# Nanobody design against an HTH OST-type domain

The target is an HTH OST-type domain-containing protein from Rodentibacter trehalosifermentans.

Target sequence: MKKNDDIESNINYDEIKKAFEKVEKNGTALLSTFAESLNRIGFQYKSHGYKRFFDFCNDLEGYEIISHDDDQTFSIKPQN

Starting nanobody, numbered sequentially along the chain: QVQLQESGGGLVQAGGSLRLSCAASGSDLGIIRWDWDRQAPGKQRELVATINILGRINYADSVKGRFTISRDNAKNTVYLQMNSLKPEDTAVYYCNAKEFLYGGTWDDYWGQGTQVTVSS

In silico complex, binder last:
């Protein structure tokens, strides 16, 4: 897959997908667990120009963020 | 470390209005939720209002329709507009911010509180 096809310059979406797949359950991952998975592979969202991890996740093409009932727990899942 | 600074408290007559502000110091903050709590003398601290990073808002039943929480993401600031104030709203109001840390944990920060006194 060519890097030129990524929406966000320099983002490796195969790396994102791998990190998501390591921690997802039934197609959804806790944002905290996704962050841990990305961190373990050395992914640094700040190197892509984001100041906050949540903004990076909110901009990921093909993914959406879900707020849980406690308003402080979040999950991420692929968009269909 | 994040520091929260509240302002806007004071003395107001019943039926009046106040606007509280709470600003978080720092850059690159990952604040995912803001709360306003209050504690009246001799009472337990109670949650008044919440707003999270996706814009979901909840209020305590006692303030619904009278209080409005809002935020300014660019200024790392949360507000509480308090209308139709009643003597039972007299309390110290505290802001709270919950920051998501990369690595999967989060931190909880509290302000020092601001006094709101509503006279009858």
């Amino acid at each position: 897959m060519k890097k030129n096809d990524d929406i966000e310059s320099n983002i490796n979406y195969d790396e994102i997908k791998k990190a998501f797949e390591k921690v997802e359950k039934n197609g959804t991952a806790l944002l905290s667990t996704f962050a841990e998975s990305l961190n373990r592979i050395g992914f640094q969202y700040k190197s892509h120009g984001y100041k906050r991890f949540f903004d990076f996740c909110n901009d990921l093409e093909g993914y959406e963020i879900i707020s849980h009932d406690d308003d402080q727990t979040f999950s991420i899942k692929p968009q269909n | 470390q994040v520091q929260l600074q509240e302002s806007g408290g004071g003395l107001v007559q019943a039926g009046g209005s106040l606007r509280l502000s709470c600003a978080a110091s720092g850059s690159d903050l990952g604040i995912i939720r803001w709360d306003w709590d209050r504690q009246a003398p001799g009472k337990q601290r109670e949650l008044v209002a919440t707003i999270n990073i996706l814009g979901r808002i909840n209020y305590a039943d006692s303030v619904k329709g009278r209080f409005t929480i809002s935020r300014d993401n660019a200024k790392n600031t949360v507000y509480l507009q308090m209308n139709s104030l009643k003597p039972e709203d007299t309390a110290v109001y505290y802001c709270n911010a919950k920051e998501f840390l990369y690595g999967g944990t989060w931190d909880d920060y509290w302000g020092q509180g601001t006094q709101v006194t509503v006279s009858s």

All structures and binding effects here are computed estimates that only experiments could confirm.

## 1. L54F

L54F ranked worse than its parent, the starting nanobody. The CDR2 leucine had rested against target F54, S67 and F74, and the mutant could not be placed reliably. A rigid ring may have been too bulky beside the target's phenylalanines.

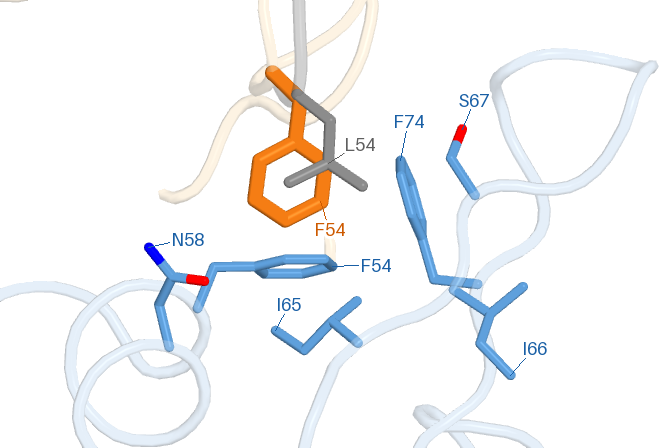
L54F near target F54, S67 and F74, with the old side chain gray, the new one orange and target residues blue. Dashes in these pictures mark polar contacts in a single prediction; the discussion ignores those that don't recur across predictions.

## 2. L54A

L54A was also a poorer predicted binder, with an uncertain binding mode. Alanine probably fell short of the surface that leucine covered. With both a larger and a smaller side chain faring worse, this site appeared sensitive to size.

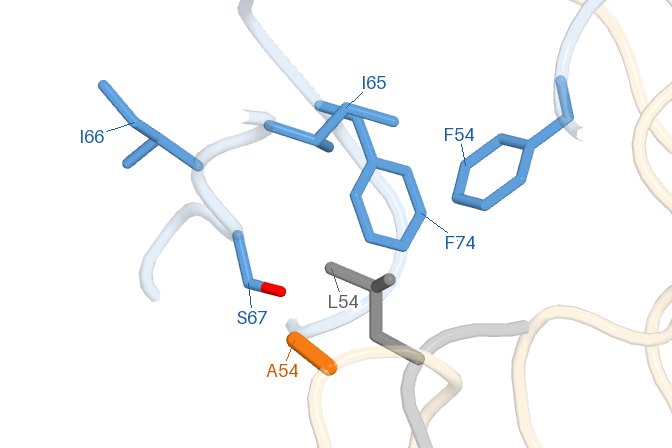
L54A with target F54, S67 and F74.

## 3. R56Y+Y102N

R56Y+Y102N was predicted to be damaging. In CDR2, R56 had formed a salt bridge with target D71 and hydrogen bonds to S67 and the H68 backbone. In CDR3, Y102 had lain against target A35, N39, Y45 and F53. The mutant gave up a positive charge at one site and a ring at the other, and either could explain its unreliable pose.

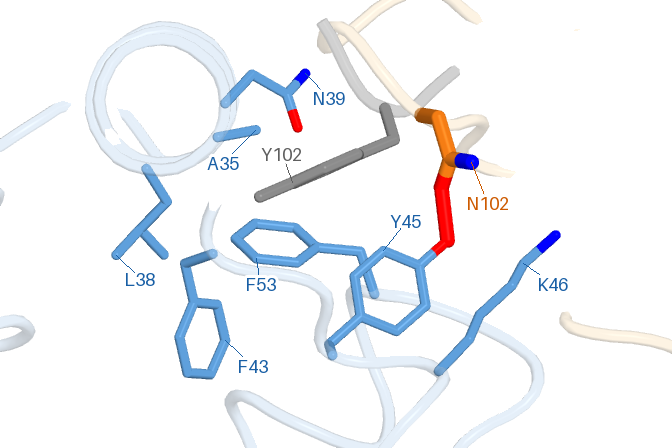
Y102N with target A35, N39, Y45 and F53.

## 4. N52Y

N52Y was predicted to diminish binding. The small CDR2 amide had hydrogen-bonded to target S67 and the D71 backbone while touching F74. No dependable complex emerged with tyrosine, which probably could not reproduce those bonds in the same space.

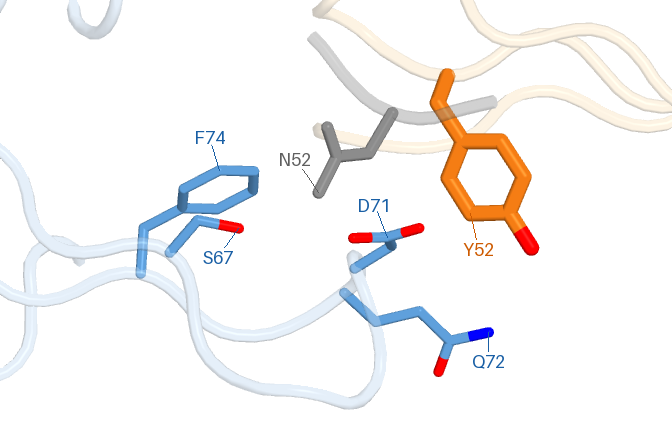
N52Y with target S67, D71 and F74.

## 5. F100A+Y102W

F100A+Y102W ranked worse. F100 in CDR3 had covered target L31, S32, A35 and F53, next to the patch held by Y102. Alanine removed a ring, while tryptophan enlarged the other and lacked the hydroxyl that had likely bonded to the target's N39 and F43 backbone. The pose was uncertain, and the effects could not be separated.

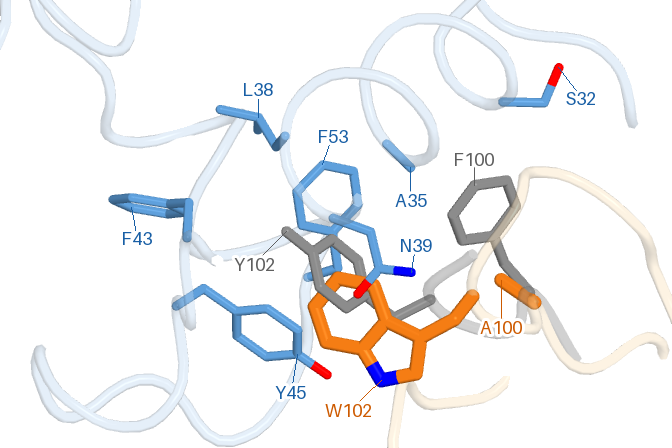
F100A+Y102W laid onto the parent's pose, with target S32, A35, N39, Y45 and F53.

## 6. W106Q

W106Q was predicted to be advantageous and became the parent. The CDR3 tryptophan had only grazed target Q72, and glutamine similarly skirted Q72 and T73, so local contacts did not explain the gain. Elsewhere, binder D28 gained backbone-mediated hydrogen bonds with target Y45 and K46, and binder L29 met Y45, while CDR2 lost some contact with target S67 and F74. The benefit may have been indirect.

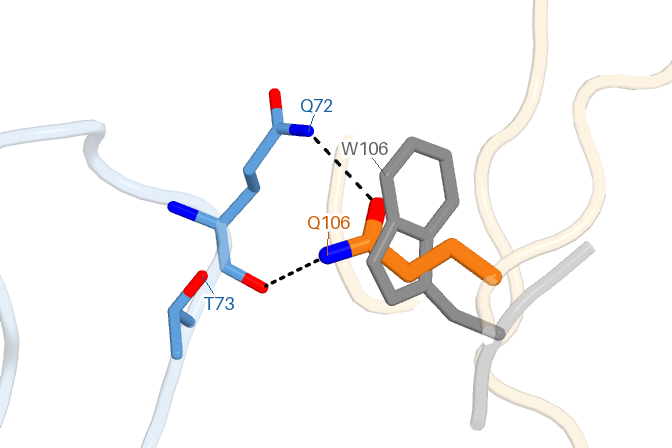
W106Q near target Q72 and T73, with the old binder laid onto the new pose.

## 7. K98Y+Y102R

K98Y+Y102R ranked far worse. In the parent's CDR3, K98 had leaned on target Q72, and Y102 on the helix bearing A35, E36 and N39. The mutant had no convincing pose, even though arginine might in principle pair with target E36. Either replacement could have been responsible.

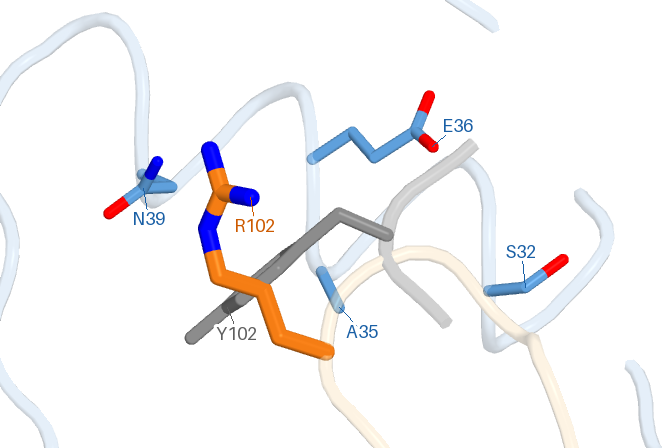
Y102R with target A35, E36 and N39.

## 8. I32P

I32P was predicted to diminish binding sharply. The CDR1 isoleucine had nestled against target Q72 and F74, whereas the mutant's placement was unreliable. Proline has less reach and restricts the backbone, so it may have both removed packing and distorted the loop.

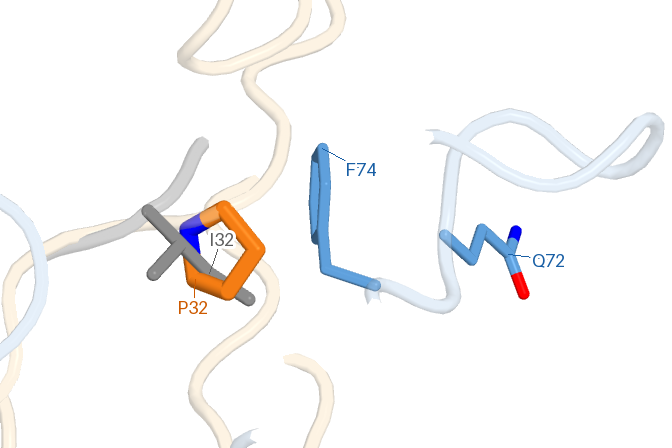
I32P with target Q72 and F74.

## 9. I53M

I53M was a poorer predicted binder. Methionine kept this CDR2 position against target F54 and F74 but lost isoleucine's contact with target R52. Neighboring CDR2 residues gained contacts, while binder D28 and G103 lost hydrogen bonds to target K46 and S32, respectively. A compact, branched side chain may have suited the aromatic surface better than a flexible one.

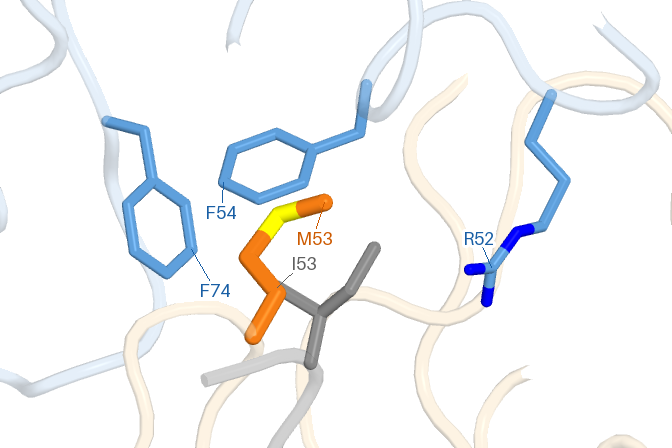
I53M with target R52, F54 and F74.

## 10. R33I

R33I was predicted to be tolerated, ranking about level with the parent, which was kept. In CDR1, arginine's hydrogen bonds to target Q72 and the D70 backbone gave way to isoleucine packing against Q72 and F74. The pose shifted, and binder D28 traded its bonds with target Y45 and K46 for contact with K51. Arginine's polar interactions thus seemed replaceable.

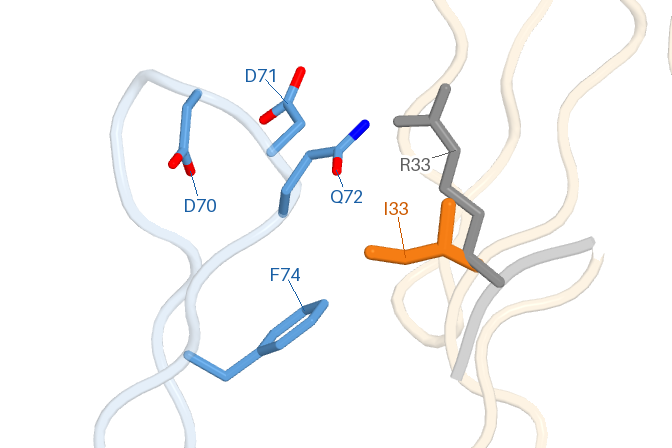
R33I with target D70, Q72 and F74.

## 11. G30D

G30D was predicted to boost binding greatly and was carried forward. The CDR1 glycine had scarcely reached target R52. Aspartate fitted against target R52, F53 and F54 and hydrogen-bonded to the backbone of F53 and F54. These residues begin a helix, where exposed NH groups and a partial positive charge suit a carboxylate, so the aspartate probably capped it.

Binder L29 also gained a backbone hydrogen bond to target R52, and binder I32 reached target F54. Binder D28 left target Y45 and K46 for K51, giving up a salt bridge with K46.

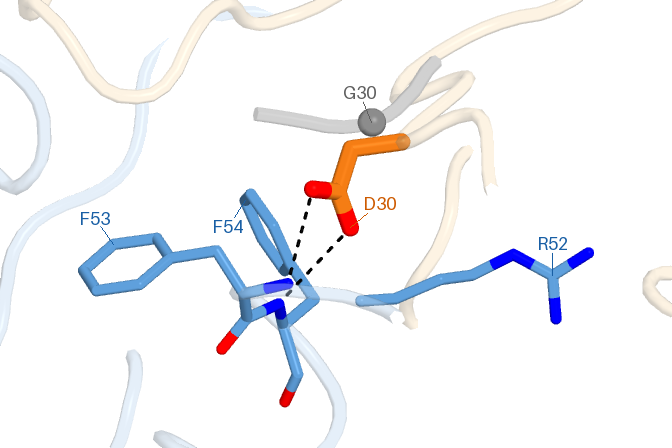
G30D with target R52, F53 and F54.

## 12. Y102P

Y102P ranked far worse than the new parent. Tyrosine had spanned target A35, L38, N39, Y45 and F53 and hydrogen-bonded to the F43 backbone. Proline merely brushed Y45, presumably leaving this largely hydrophobic patch unfilled.

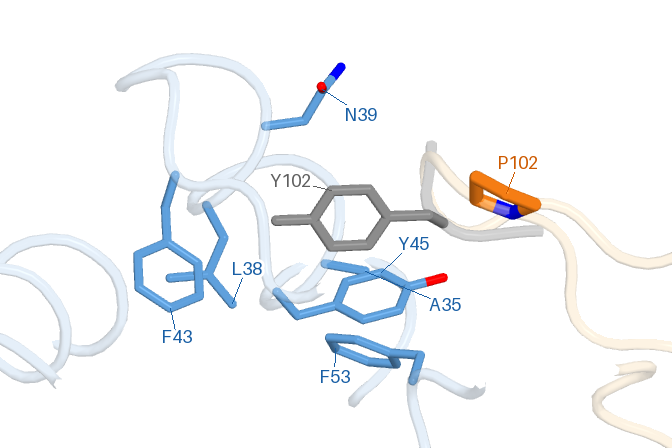
Y102P with target A35, L38, N39, F43, Y45 and F53.

## 13. D30Y

D30Y was predicted to be severely damaging, and no trustworthy pose was found. A large, neutral ring was probably unable to take over aspartate's close approach to the backbone of target F53 and F54.

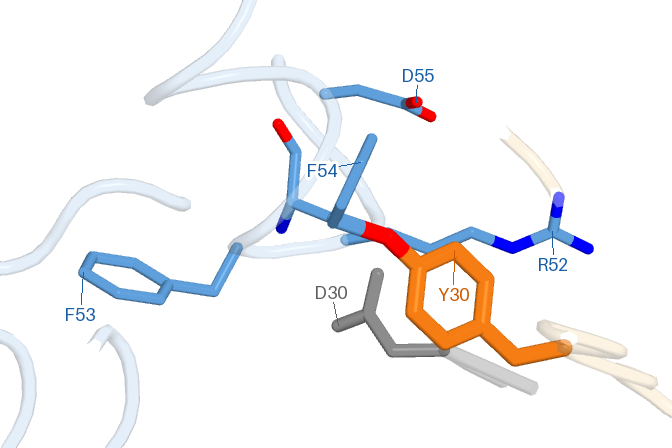
D30Y with target R52, F53, F54 and D55.

## 14. D30N

D30N was a far poorer predicted binder. Asparagine still touched target R52 and F54 but lost the hydrogen bonds to the F53 and F54 backbone. Binder F100 also lost contact with target F54. Because asparagine is nearly the same size as aspartate, the result suggested that the charged carboxylate mattered more than simply filling the space.

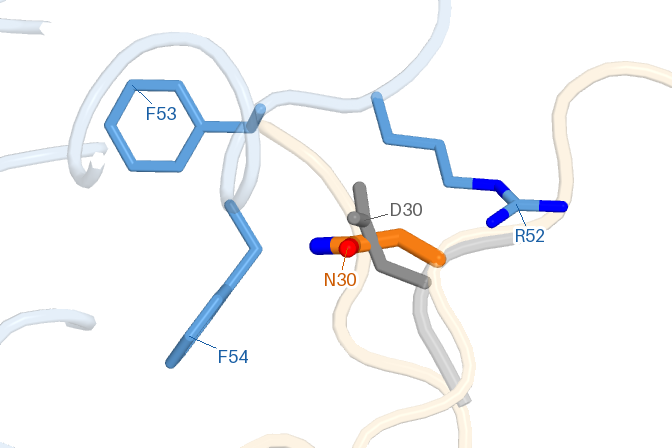
D30N with target R52, F53 and F54.

## 15. L29W

L29W ranked far worse. Tryptophan reached target K46, but this CDR1 position lost its backbone hydrogen bond to target R52, and binder D28 came away from target K51. The bulky ring may have displaced the stretch of loop that presents D30.

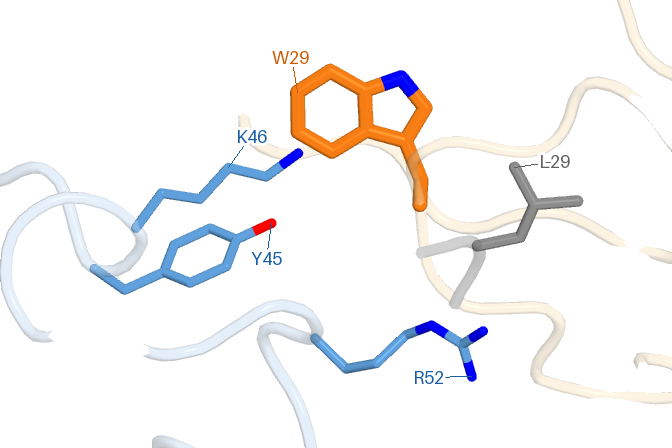
L29W with target Y45, K46 and R52.

## 16. R33W+G103D

R33W+G103D ranked better and became the parent. Tryptophan lay against target D71 and Q72 in place of arginine's hydrogen bonds to D70 and Q72, and binder Q106 lost a bond to the Q72 backbone. In CDR3, D103 made only glancing contact with target E36 and N39, as glycine had. A broad ring could plausibly cover the D71–Q72 loop well, but neither replacement was tested alone, so the gain could not be assigned.

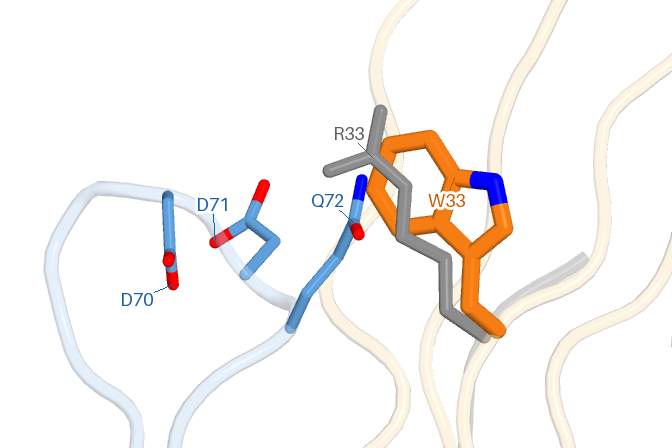
R33W with target D70, D71 and Q72.

## 17. L29M+F100M

L29M+F100M left predicted binding about unchanged and was not adopted. Unlike tryptophan, M29 preserved the backbone hydrogen bond to target R52. M100 stayed against target L31, S32 and F53 but no longer reached A35 or F54. Binder D30 and I32 also lost packing with target F54, while binder L54 gained it. Flexible hydrophobic side chains appeared adequate here, at least together.

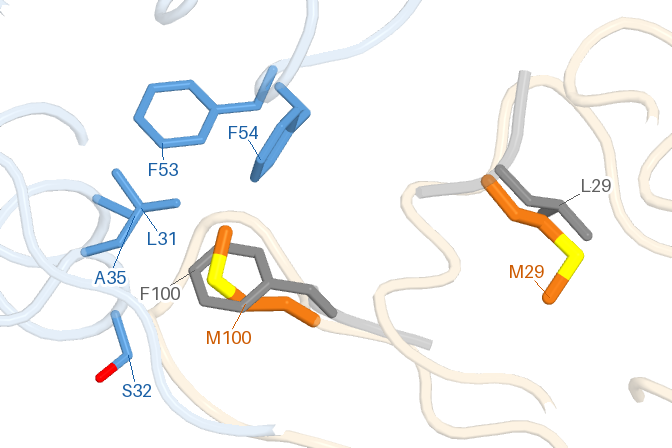
L29M+F100M with target L31, S32, A35, F53 and F54.

## 18. Y102P

In this parent, Y102P was predicted to diminish binding, though less steeply than before. Proline's backbone hydrogen-bonded to target N39, but tyrosine's packing from A35 across to F53 and its bond to the F43 backbone disappeared. The new bond apparently did not make up for the ring.

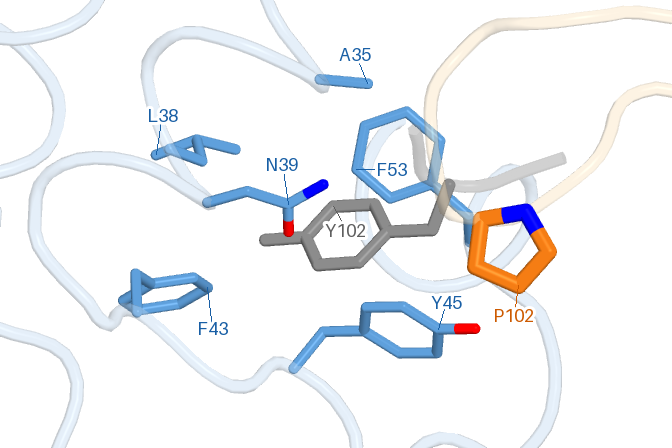
Y102P with target A35, L38, N39, F43, Y45 and F53.

## 19. W33F

W33F was predicted to be neutral, so the parent kept tryptophan. Phenylalanine rested on the same target residues, D71 and Q72, suggesting that neither the larger ring nor its NH group was needed.

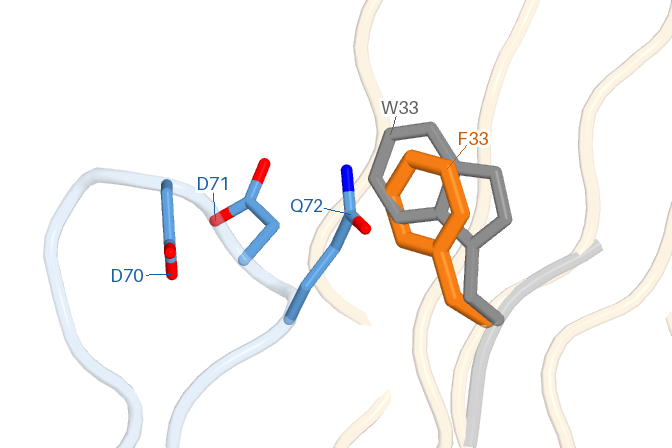
W33F with target D70, D71 and Q72.

## The best design

The best design carried G30D+R33W+G103D+W106Q. It ranked far better than the starting nanobody, and its interface was predicted with confidence.

Final sequence: QVQLQESGGGLVQAGGSLRLSCAASGSDLDIIWWDWDRQAPGKQRELVATINILGRINYADSVKGRFTISRDNAKNTVYLQMNSLKPEDTAVYYCNAKEFLYDGTQDDYWGQGTQVTVSS

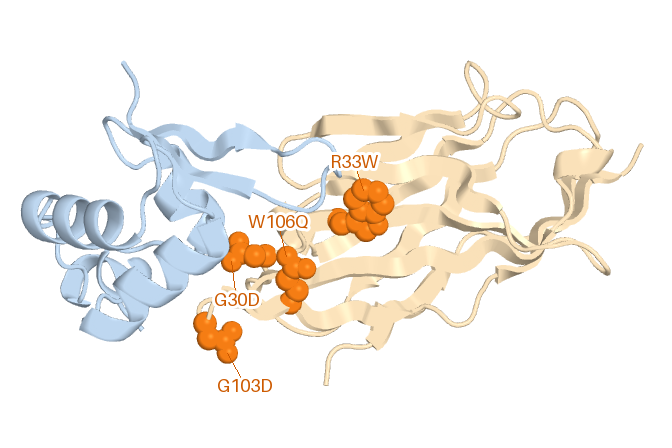
The final complex, with the target pale blue, the binder pale orange and side chains that differ from the start shown as orange spheres.

## What the predictions favor

The predictions most clearly favored aspartate at binder position 30, facing the backbone of target F53 and F54 at the start of a helix. Glycine, asparagine and tyrosine were all much poorer. Next door, position 29 did best with a side chain that left its backbone bond to target R52 intact, as leucine and methionine did.

On the hydrophobic surface around target F54 and F74, the preferred binder residues were the aliphatic I32, I53 and L54. In CDR3, the models favored Y102 against target A35, L38, N39, Y45 and F53, with a sizeable hydrophobic residue at position 100, although that position was only changed alongside others.

Target S67 and D71 were met by the binder's polar N52, R56 and N58. Of these, only N52 was tested alone, and N58 was never varied. Binder position 33 was permissive, with isoleucine matching arginine and phenylalanine matching tryptophan. At the edge, glutamine was preferred to tryptophan at 106, while the contribution of D103 remained unresolved.

The predictions argued against losing the carboxylate at binder position 30, placing bulky rings at 29, 52 or 54, trimming 54 to alanine, using methionine at 53, or introducing proline at 32 or 102.